# Mutational analysis of a minibinder against a hemerythrin-like protein

The target was a hemerythrin-like domain-containing protein from Myxococcia.

Target sequence: MKRDPNLQDLSRDHHHALVLARRAEKTAETGSDEEITSMWESIARTFDSDLGPHFEVEEQQLLPPLEAAGEHELVGRTRSDHERLRALRAQAGDERGRLGRFGELLREHVRFEESELFPTAEKVLDPSELVAVAKASAATPTAVQRADGRAKKGSAE

Starting binder sequence: SHFKEAQRYGGRGLKALDEKLQVLKKASPEEQKKLAKMYMLYAFFYMKRLEKKMEKLSPEERKKAQKSLDAMKDVYKELEKVAQ

Predicted complex (target, then binder):
Amino acid sequence: MKRDPNLQDLSRDHHHALVLARRAEKTAETGSDEEITSMWESIARTFDSDLGPHFEVEEQQLLPPLEAAGEHELVGRTRSDHERLRALRAQAGDERGRLGRFGELLREHVRFEESELFPTAEKVLDPSELVAVAKASAATPTAVQRADGRAKKGSAE
Amino acid sequence: SHFKEAQRYGGRGLKALDEKLQVLKKASPEEQKKLAKMYMLYAFFYMKRLEKKMEKLSPEERKKAQKSLDAMKDVYKELEKVAQ
Repeated sequence: MKRDPNLQDLSRDHHHALVLARRAEKTAETGSDEEITSMWESIARTFDSDLGPHFEVEEQQLLPPLEAAGEHELVGRTRSDHERLRALRAQAGDERGRLGRFGELLREHVRFEESELFPTAEKVLDPSELVAVAKASAATPTAVQRADGRAKKGSAE
Repeated sequence: SHFKEAQRYGGRGLKALDEKLQVLKKASPEEQKKLAKMYMLYAFFYMKRLEKKMEKLSPEERKKAQKSLDAMKDVYKELEKVAQ
């Protein structure tokens, strides 16, 4: 029922990702061309500082043990969604269409991870595998530290 | 079905690891180190799970699984060299 503590940092990132997805969808629907361009610039920065590192933790630490445990469909979908999101961010052209697709895919992807991927990981992975995910998540200071408004944490370094 | 039986003795995991090694060899130098580390983690946990399954296998079945396990250890060593 409750999210495993070792996945809580990743789930916290998902709250912010859903906000970003909502903004992307709304801007694609009703935004001016200038607002769409500005939103893509914001996404690029957020991707580099937050989403990219978050995807890397999942890909490097969570997916390998899940694949070893036989969860091929969940792993495949996660990798595919990550690559599709990267492609939408990196492509040129059709800025409004791409923005809408990015927002929708990001929202659907986060929901998939929270409702299927993470519960399965909690069920099938050993504690040591989950602890490794937690360690990698904690070592990603920009994703967690900035998300909770603790820019002061980074400045104290 | 045939591959499902091989999966019981580690064959599917070895095939997947061999395929990962081929993907790694085609990757750019910058990506190879990252991929090697990811594939080593897959191999480590797959081998750990296979070893646990082997405790419950018959001696004949265990010999089959041991062949897969040994082959995976060889691939793991190749990945280690790339990950350095």

All structures and mutational effects described here were inferred by computation rather than measured.

## 1. Y42A and F45Y

Variant Y42A/F45Y was predicted to be a severely compromised binder and was discarded. In the starting binder's second helix, Tyr42 had rested against target Glu67 and Ala68, and Phe45 against target Pro65 and Glu129. The variant could not be placed reliably, and either the lost ring or the added hydroxyl may have been responsible.

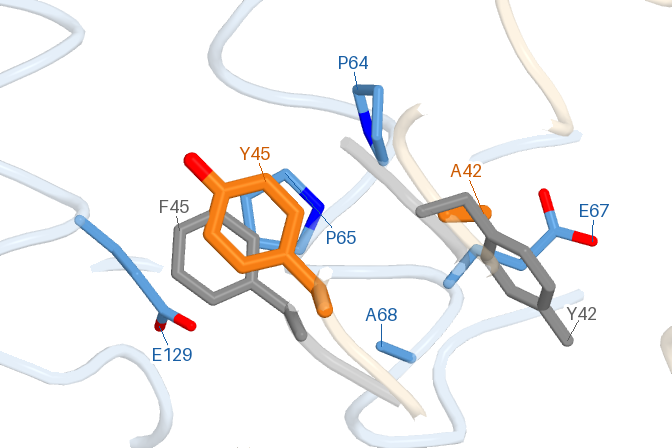
Y42A and F45Y near target Pro64, Pro65, Glu67, Ala68 and Glu129, with old side chains gray, new ones orange and target residues blue. These views use one predicted model apiece and draw its polar contacts as dashes; the text follows the consensus of the predictions, so the two can differ.

## 2. R12G and Y42I

Modeling suggested that, with R12G and Y42I, the binder lost affinity. Its Arg12, in helix 1, had only grazed target His72, while Ile42 met target Pro64 and Glu67 but not Ala68. A smaller contact surface or a glycine-loosened helix could explain the decline. The parent sequence was kept.

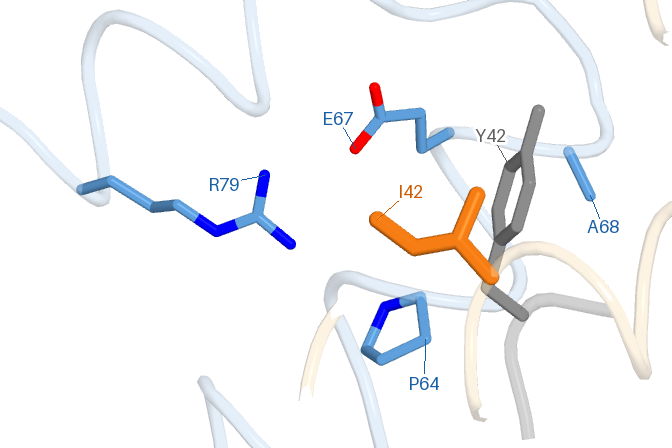
Y42I beside target Pro64, Glu67, Ala68 and Arg79.

## 3. R12E and K20I

Against the parent sequence, the R12E/K20I variant lost on predicted affinity and was dropped. Binder Glu12 still brushed target His72, but Ile20 could not replace the salt bridge from Lys20 in helix 1 to target Glu67. That loss was a plausible cause, although the mutations were not separated.

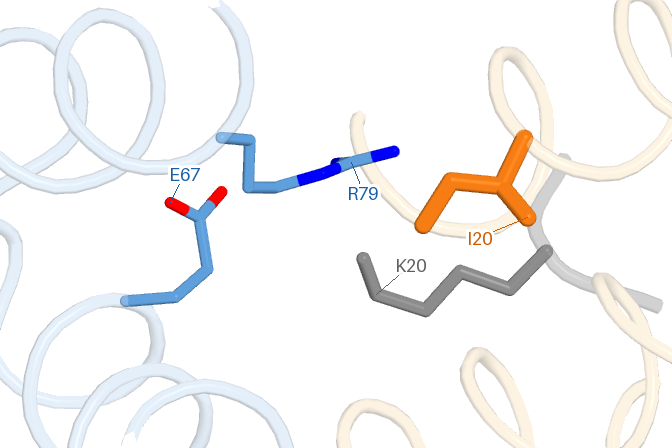
K20I near target Glu67 and Arg79.

## 4. A43V

Variant A43V behaved in the model as a much poorer binder, with no dependable binding position, and was rejected. Binder Ala43 had made no consistent target contact, so contacts did not explain the result. A branched valine may have crowded the binder's own fold.

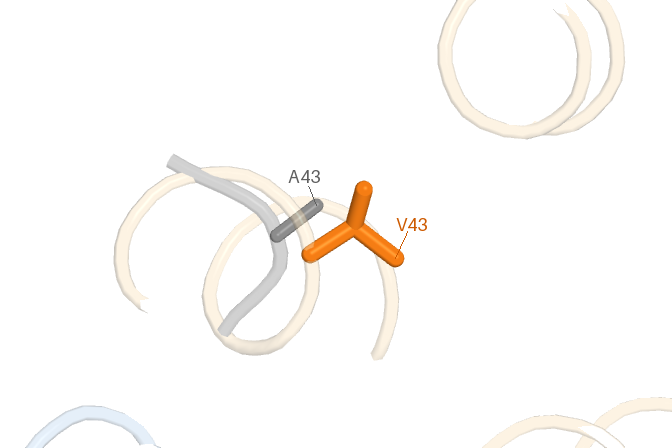
A43V, with no target residue close enough to be drawn.

## 5. K48R and R49E

Modeling suggested that K48R and R49E together cost much of the affinity, so neither was kept. Binder Lys48 had paired with target Asp126, while Arg49 had touched target Ala69, hydrogen-bonded to the Val124 backbone and formed a salt bridge with Glu129. No reliable complex emerged, possibly because Glu49 brought negative charge to an acidic patch.

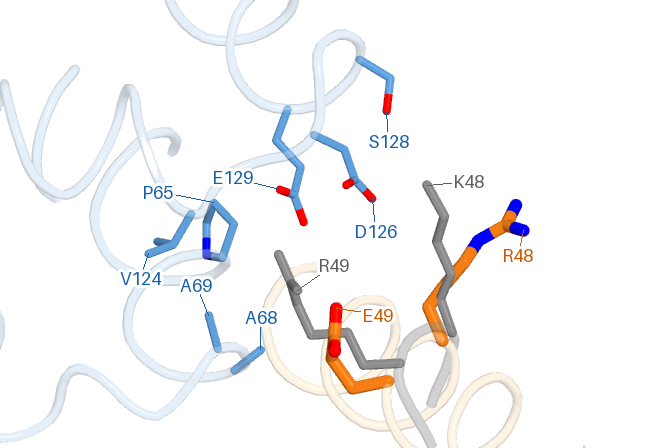
K48R and R49E laid onto the parent pose, near target Ala69, Val124, Asp126 and Glu129.

## 6. K20E

The K20E variant fell far behind the parent sequence in predicted affinity and was set aside. Its placement was uncertain. Reversing the charge probably turned the salt bridge with target Glu67 into a repulsion, which any attraction to target Arg79 did not offset.

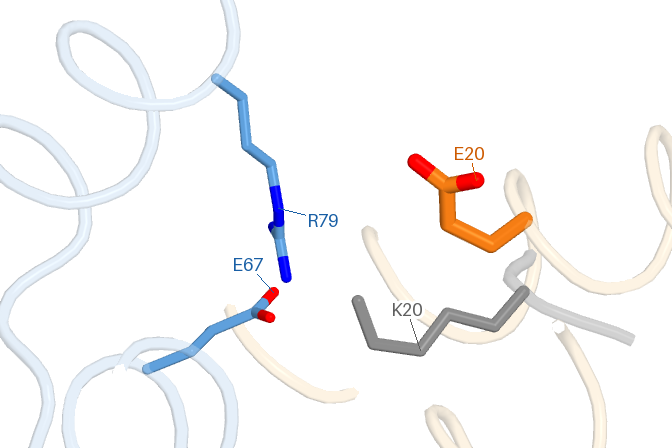
K20E laid onto the parent pose, near target Glu67 and Arg79.

## 7. Y46N

Variant Y46N was predicted to be a badly weakened binder, lacking a well-defined complex, and was not retained. Binder Tyr46 had lain against target Ala68. The short, polar asparagine presumably could not cover that small hydrophobic side chain as the ring had.

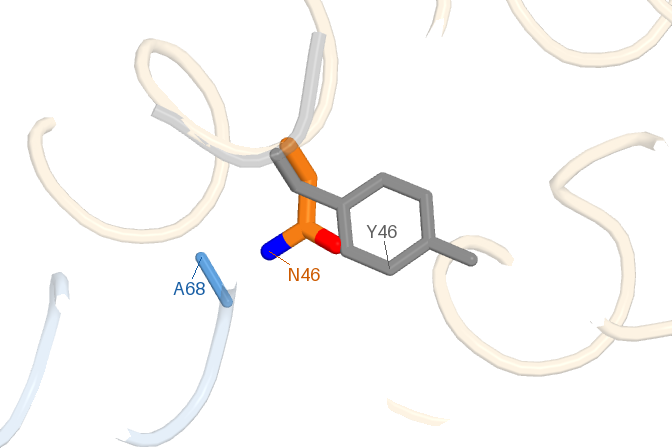
Y46N laid onto the parent pose, beside target Ala68.

## 8. K20R and V23E

Modeling suggested that, with K20R and V23E, the binder gained substantial affinity, and this variant became the parent sequence. Binder Arg20 kept the salt bridge to target Glu67 and remained near the like-charged Arg79, while position 23 had no consistent contact before or after.

The binder also shifted. Its Met38 moved from target Gln60 to Arg79, its Tyr39 gained a hydrogen bond and side-chain packing with Arg79, and its Tyr42 left target Ala68. This new seating may have produced the gain, but neither mutation could be credited alone.

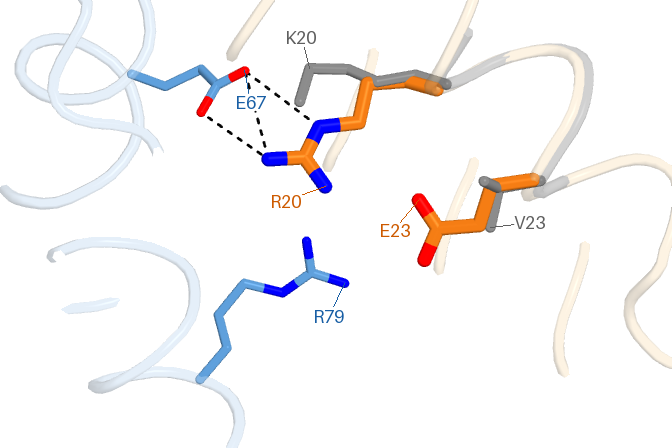
K20R and V23E near target Glu67 and Arg79, with the old binder laid onto the new pose.

## 9. A16V and Y42Q

Against the new parent sequence, the A16V/Y42Q variant lost heavily on predicted affinity and was discarded. Binder Ala16 had lightly touched target Glu67 and His72, and Tyr42 had covered Pro64 and Glu67. The variant could not be positioned with confidence, perhaps through crowding by valine or loss of the ring.

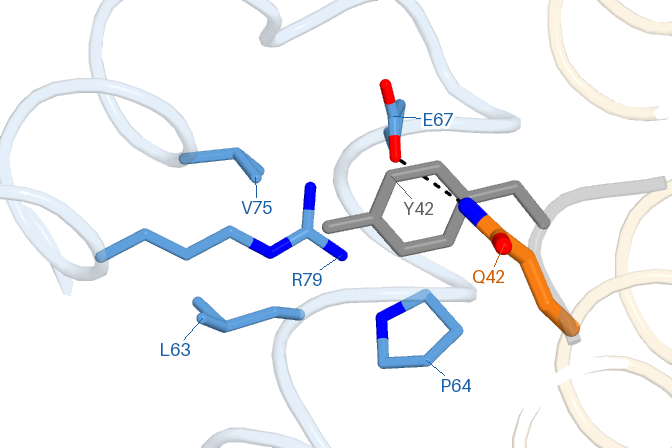
Y42Q near target Leu63, Pro64, Glu67, Val75 and Arg79.

## 10. Y46E and K52S

Variant Y46E/K52S was modeled as a greatly impaired binder with no settled position, and was rejected. In the parent, Tyr46 had contacted target Glu67 and Ala68 and hydrogen-bonded to both the side chain and backbone of Glu67, while Lys52 had paired with target Asp126. Glutamate probably repelled Glu67, and serine was likely too short to reach Asp126.

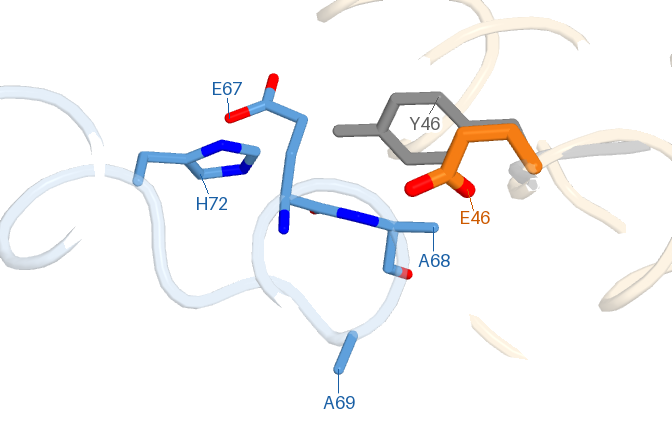
Y46E laid onto the parent pose, near target Glu67, Ala68, Ala69 and His72.

## 11. F45H

Modeling suggested that F45H raised affinity, and it was carried forward. Binder His45 preserved the contacts of Phe45 with target Pro64 and Pro65 but no longer touched Glu129. A smaller, more polar ring may have better suited a position between prolines and an acidic residue, although no new contact accounted for the gain.

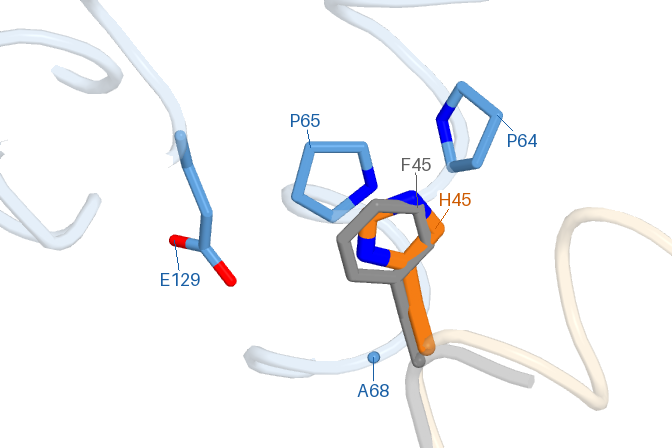
F45H beside target Pro64, Pro65, Ala68 and Glu129.

## 12. E51R

The E51R variant trailed the parent sequence in predicted affinity and was dropped. Neither residue engaged the target consistently, suggesting an indirect effect. Binder Lys48 gained a salt bridge to target Glu129, but Met38 lost target Arg79, and Tyr46 lost its hydrogen bond to the target Glu67 backbone.

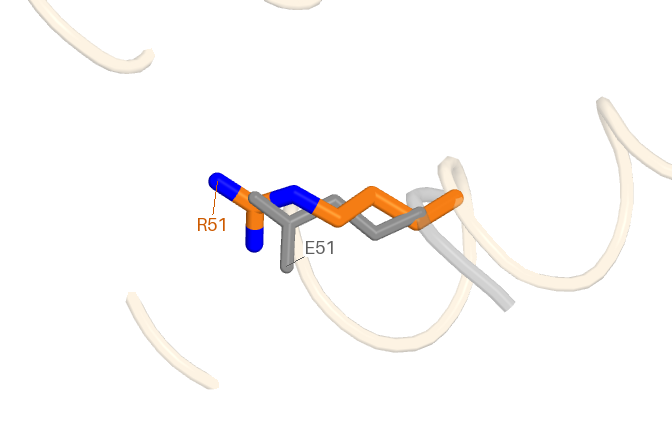
E51R, with no target residue close enough to be drawn.

## 13. G13A and L24I

Variant G13A/L24I was predicted to be an improved binder and became the parent sequence. Neither helix 1 position made lasting target contact before or after. Elsewhere, binder Tyr9 gained a hydrogen bond to the target Ala68 backbone, and Lys34 came near the like-charged target Arg86. Alanine may have stiffened the helix, or isoleucine may have adjusted its packing.

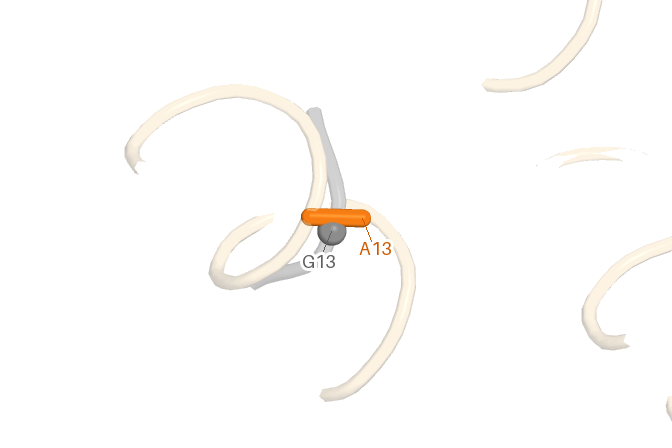
G13A, with no target residue close enough to be drawn.

## 14. R49K

Modeling suggested that R49K sharply reduced affinity, leaving no trustworthy complex, and arginine was retained. Binder Arg49 had contacted target Ala68 and Ala69 while bonding to the Val124 backbone and Glu129. Because lysine preserved the charge, the result implied a need for arginine's broad guanidinium group and multiple hydrogen-bond donors.

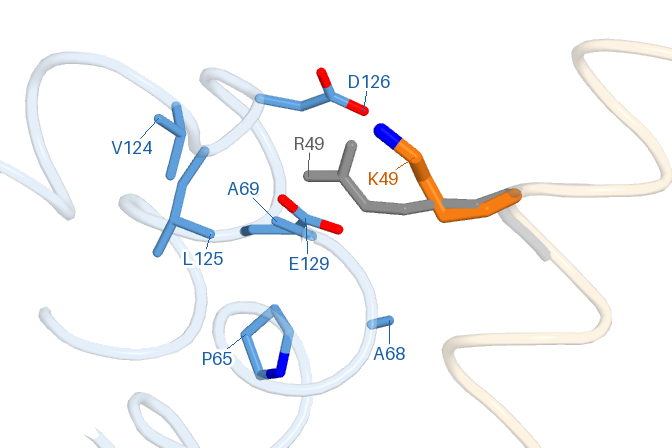
R49K laid onto the parent pose, near target Ala68, Ala69, Val124 and Glu129.

## 15. Y39E and Y46V

Against the parent sequence, the Y39E/Y46V variant lost by a wide margin on predicted affinity and was discarded. Binder Glu39 did not take over the contacts of Tyr39 with target Arg79, despite its complementary charge. Val46 still touched target Ala68 but lost all contact with Glu67. Either missing tyrosine could have contributed.

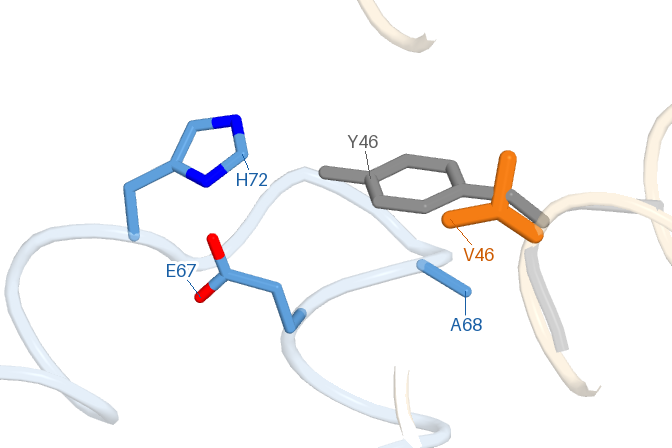
Y46V near target Glu67, Ala68 and His72.

## 16. Y39D and K52H

Variant Y39D/K52H was computed to be a far weaker binder and was rejected. Binder Asp39 did not engage target Arg79, and His52, shorter than lysine and mostly neutral, lost the salt bridge to target Asp126. Met38 also left Arg79, as in variant 15, suggesting that Tyr39 helped hold that contact.

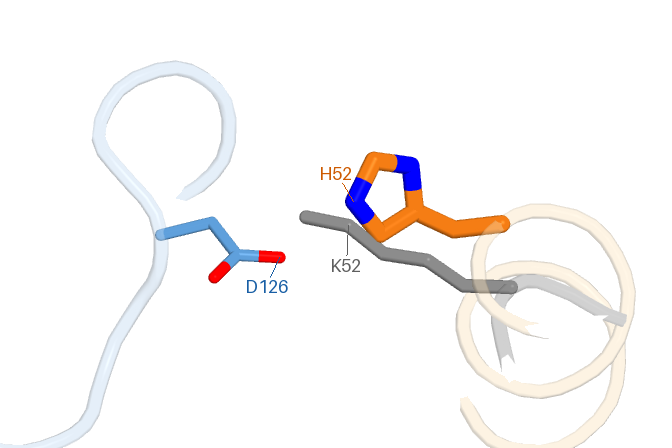
K52H near target Asp126.

## What the predictions favor

The best design was variant 13, which carried G13A, K20R, V23E, L24I and F45H and had far higher predicted affinity than the starting binder.

Final binder sequence: SHFKEAQRYGGRALKALDERLQEIKKASPEEQKKLAKMYMLYAFHYMKRLEKKMEKLSPEERKKAQKSLDAMKDVYKELEKVAQ

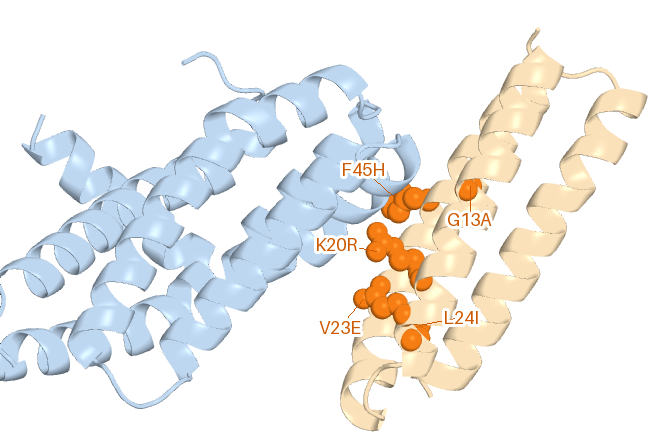
The final complex, with the target pale blue, the binder pale orange and side chains that differ from the start shown as orange spheres.

The predictions favored rings on binder helix 2 over the target's Pro64 to Ala68 stretch: Tyr42, His45 and the hydrogen-bonding Tyr46, with Leu41 alongside and Tyr9 reaching target Ala68 from helix 1. The target's acidic residues called for long, positive side chains, with binder Arg20 at Glu67, Lys52 at Asp126 and specifically arginine at position 49 for Glu129 and the Val124 backbone. In the final model, target Arg79 was held by binder Met38, Tyr39 and a salt bridge from Glu23, while binder Lys34 paired with target Glu83.

The predictions disfavored glutamate at binder position 20, asparagine at 46, lysine at 49, and, away from direct contact, valine at 43 and arginine at 51. Every variant that replaced Tyr39 or Tyr42 also fared worse, although each carried a second mutation.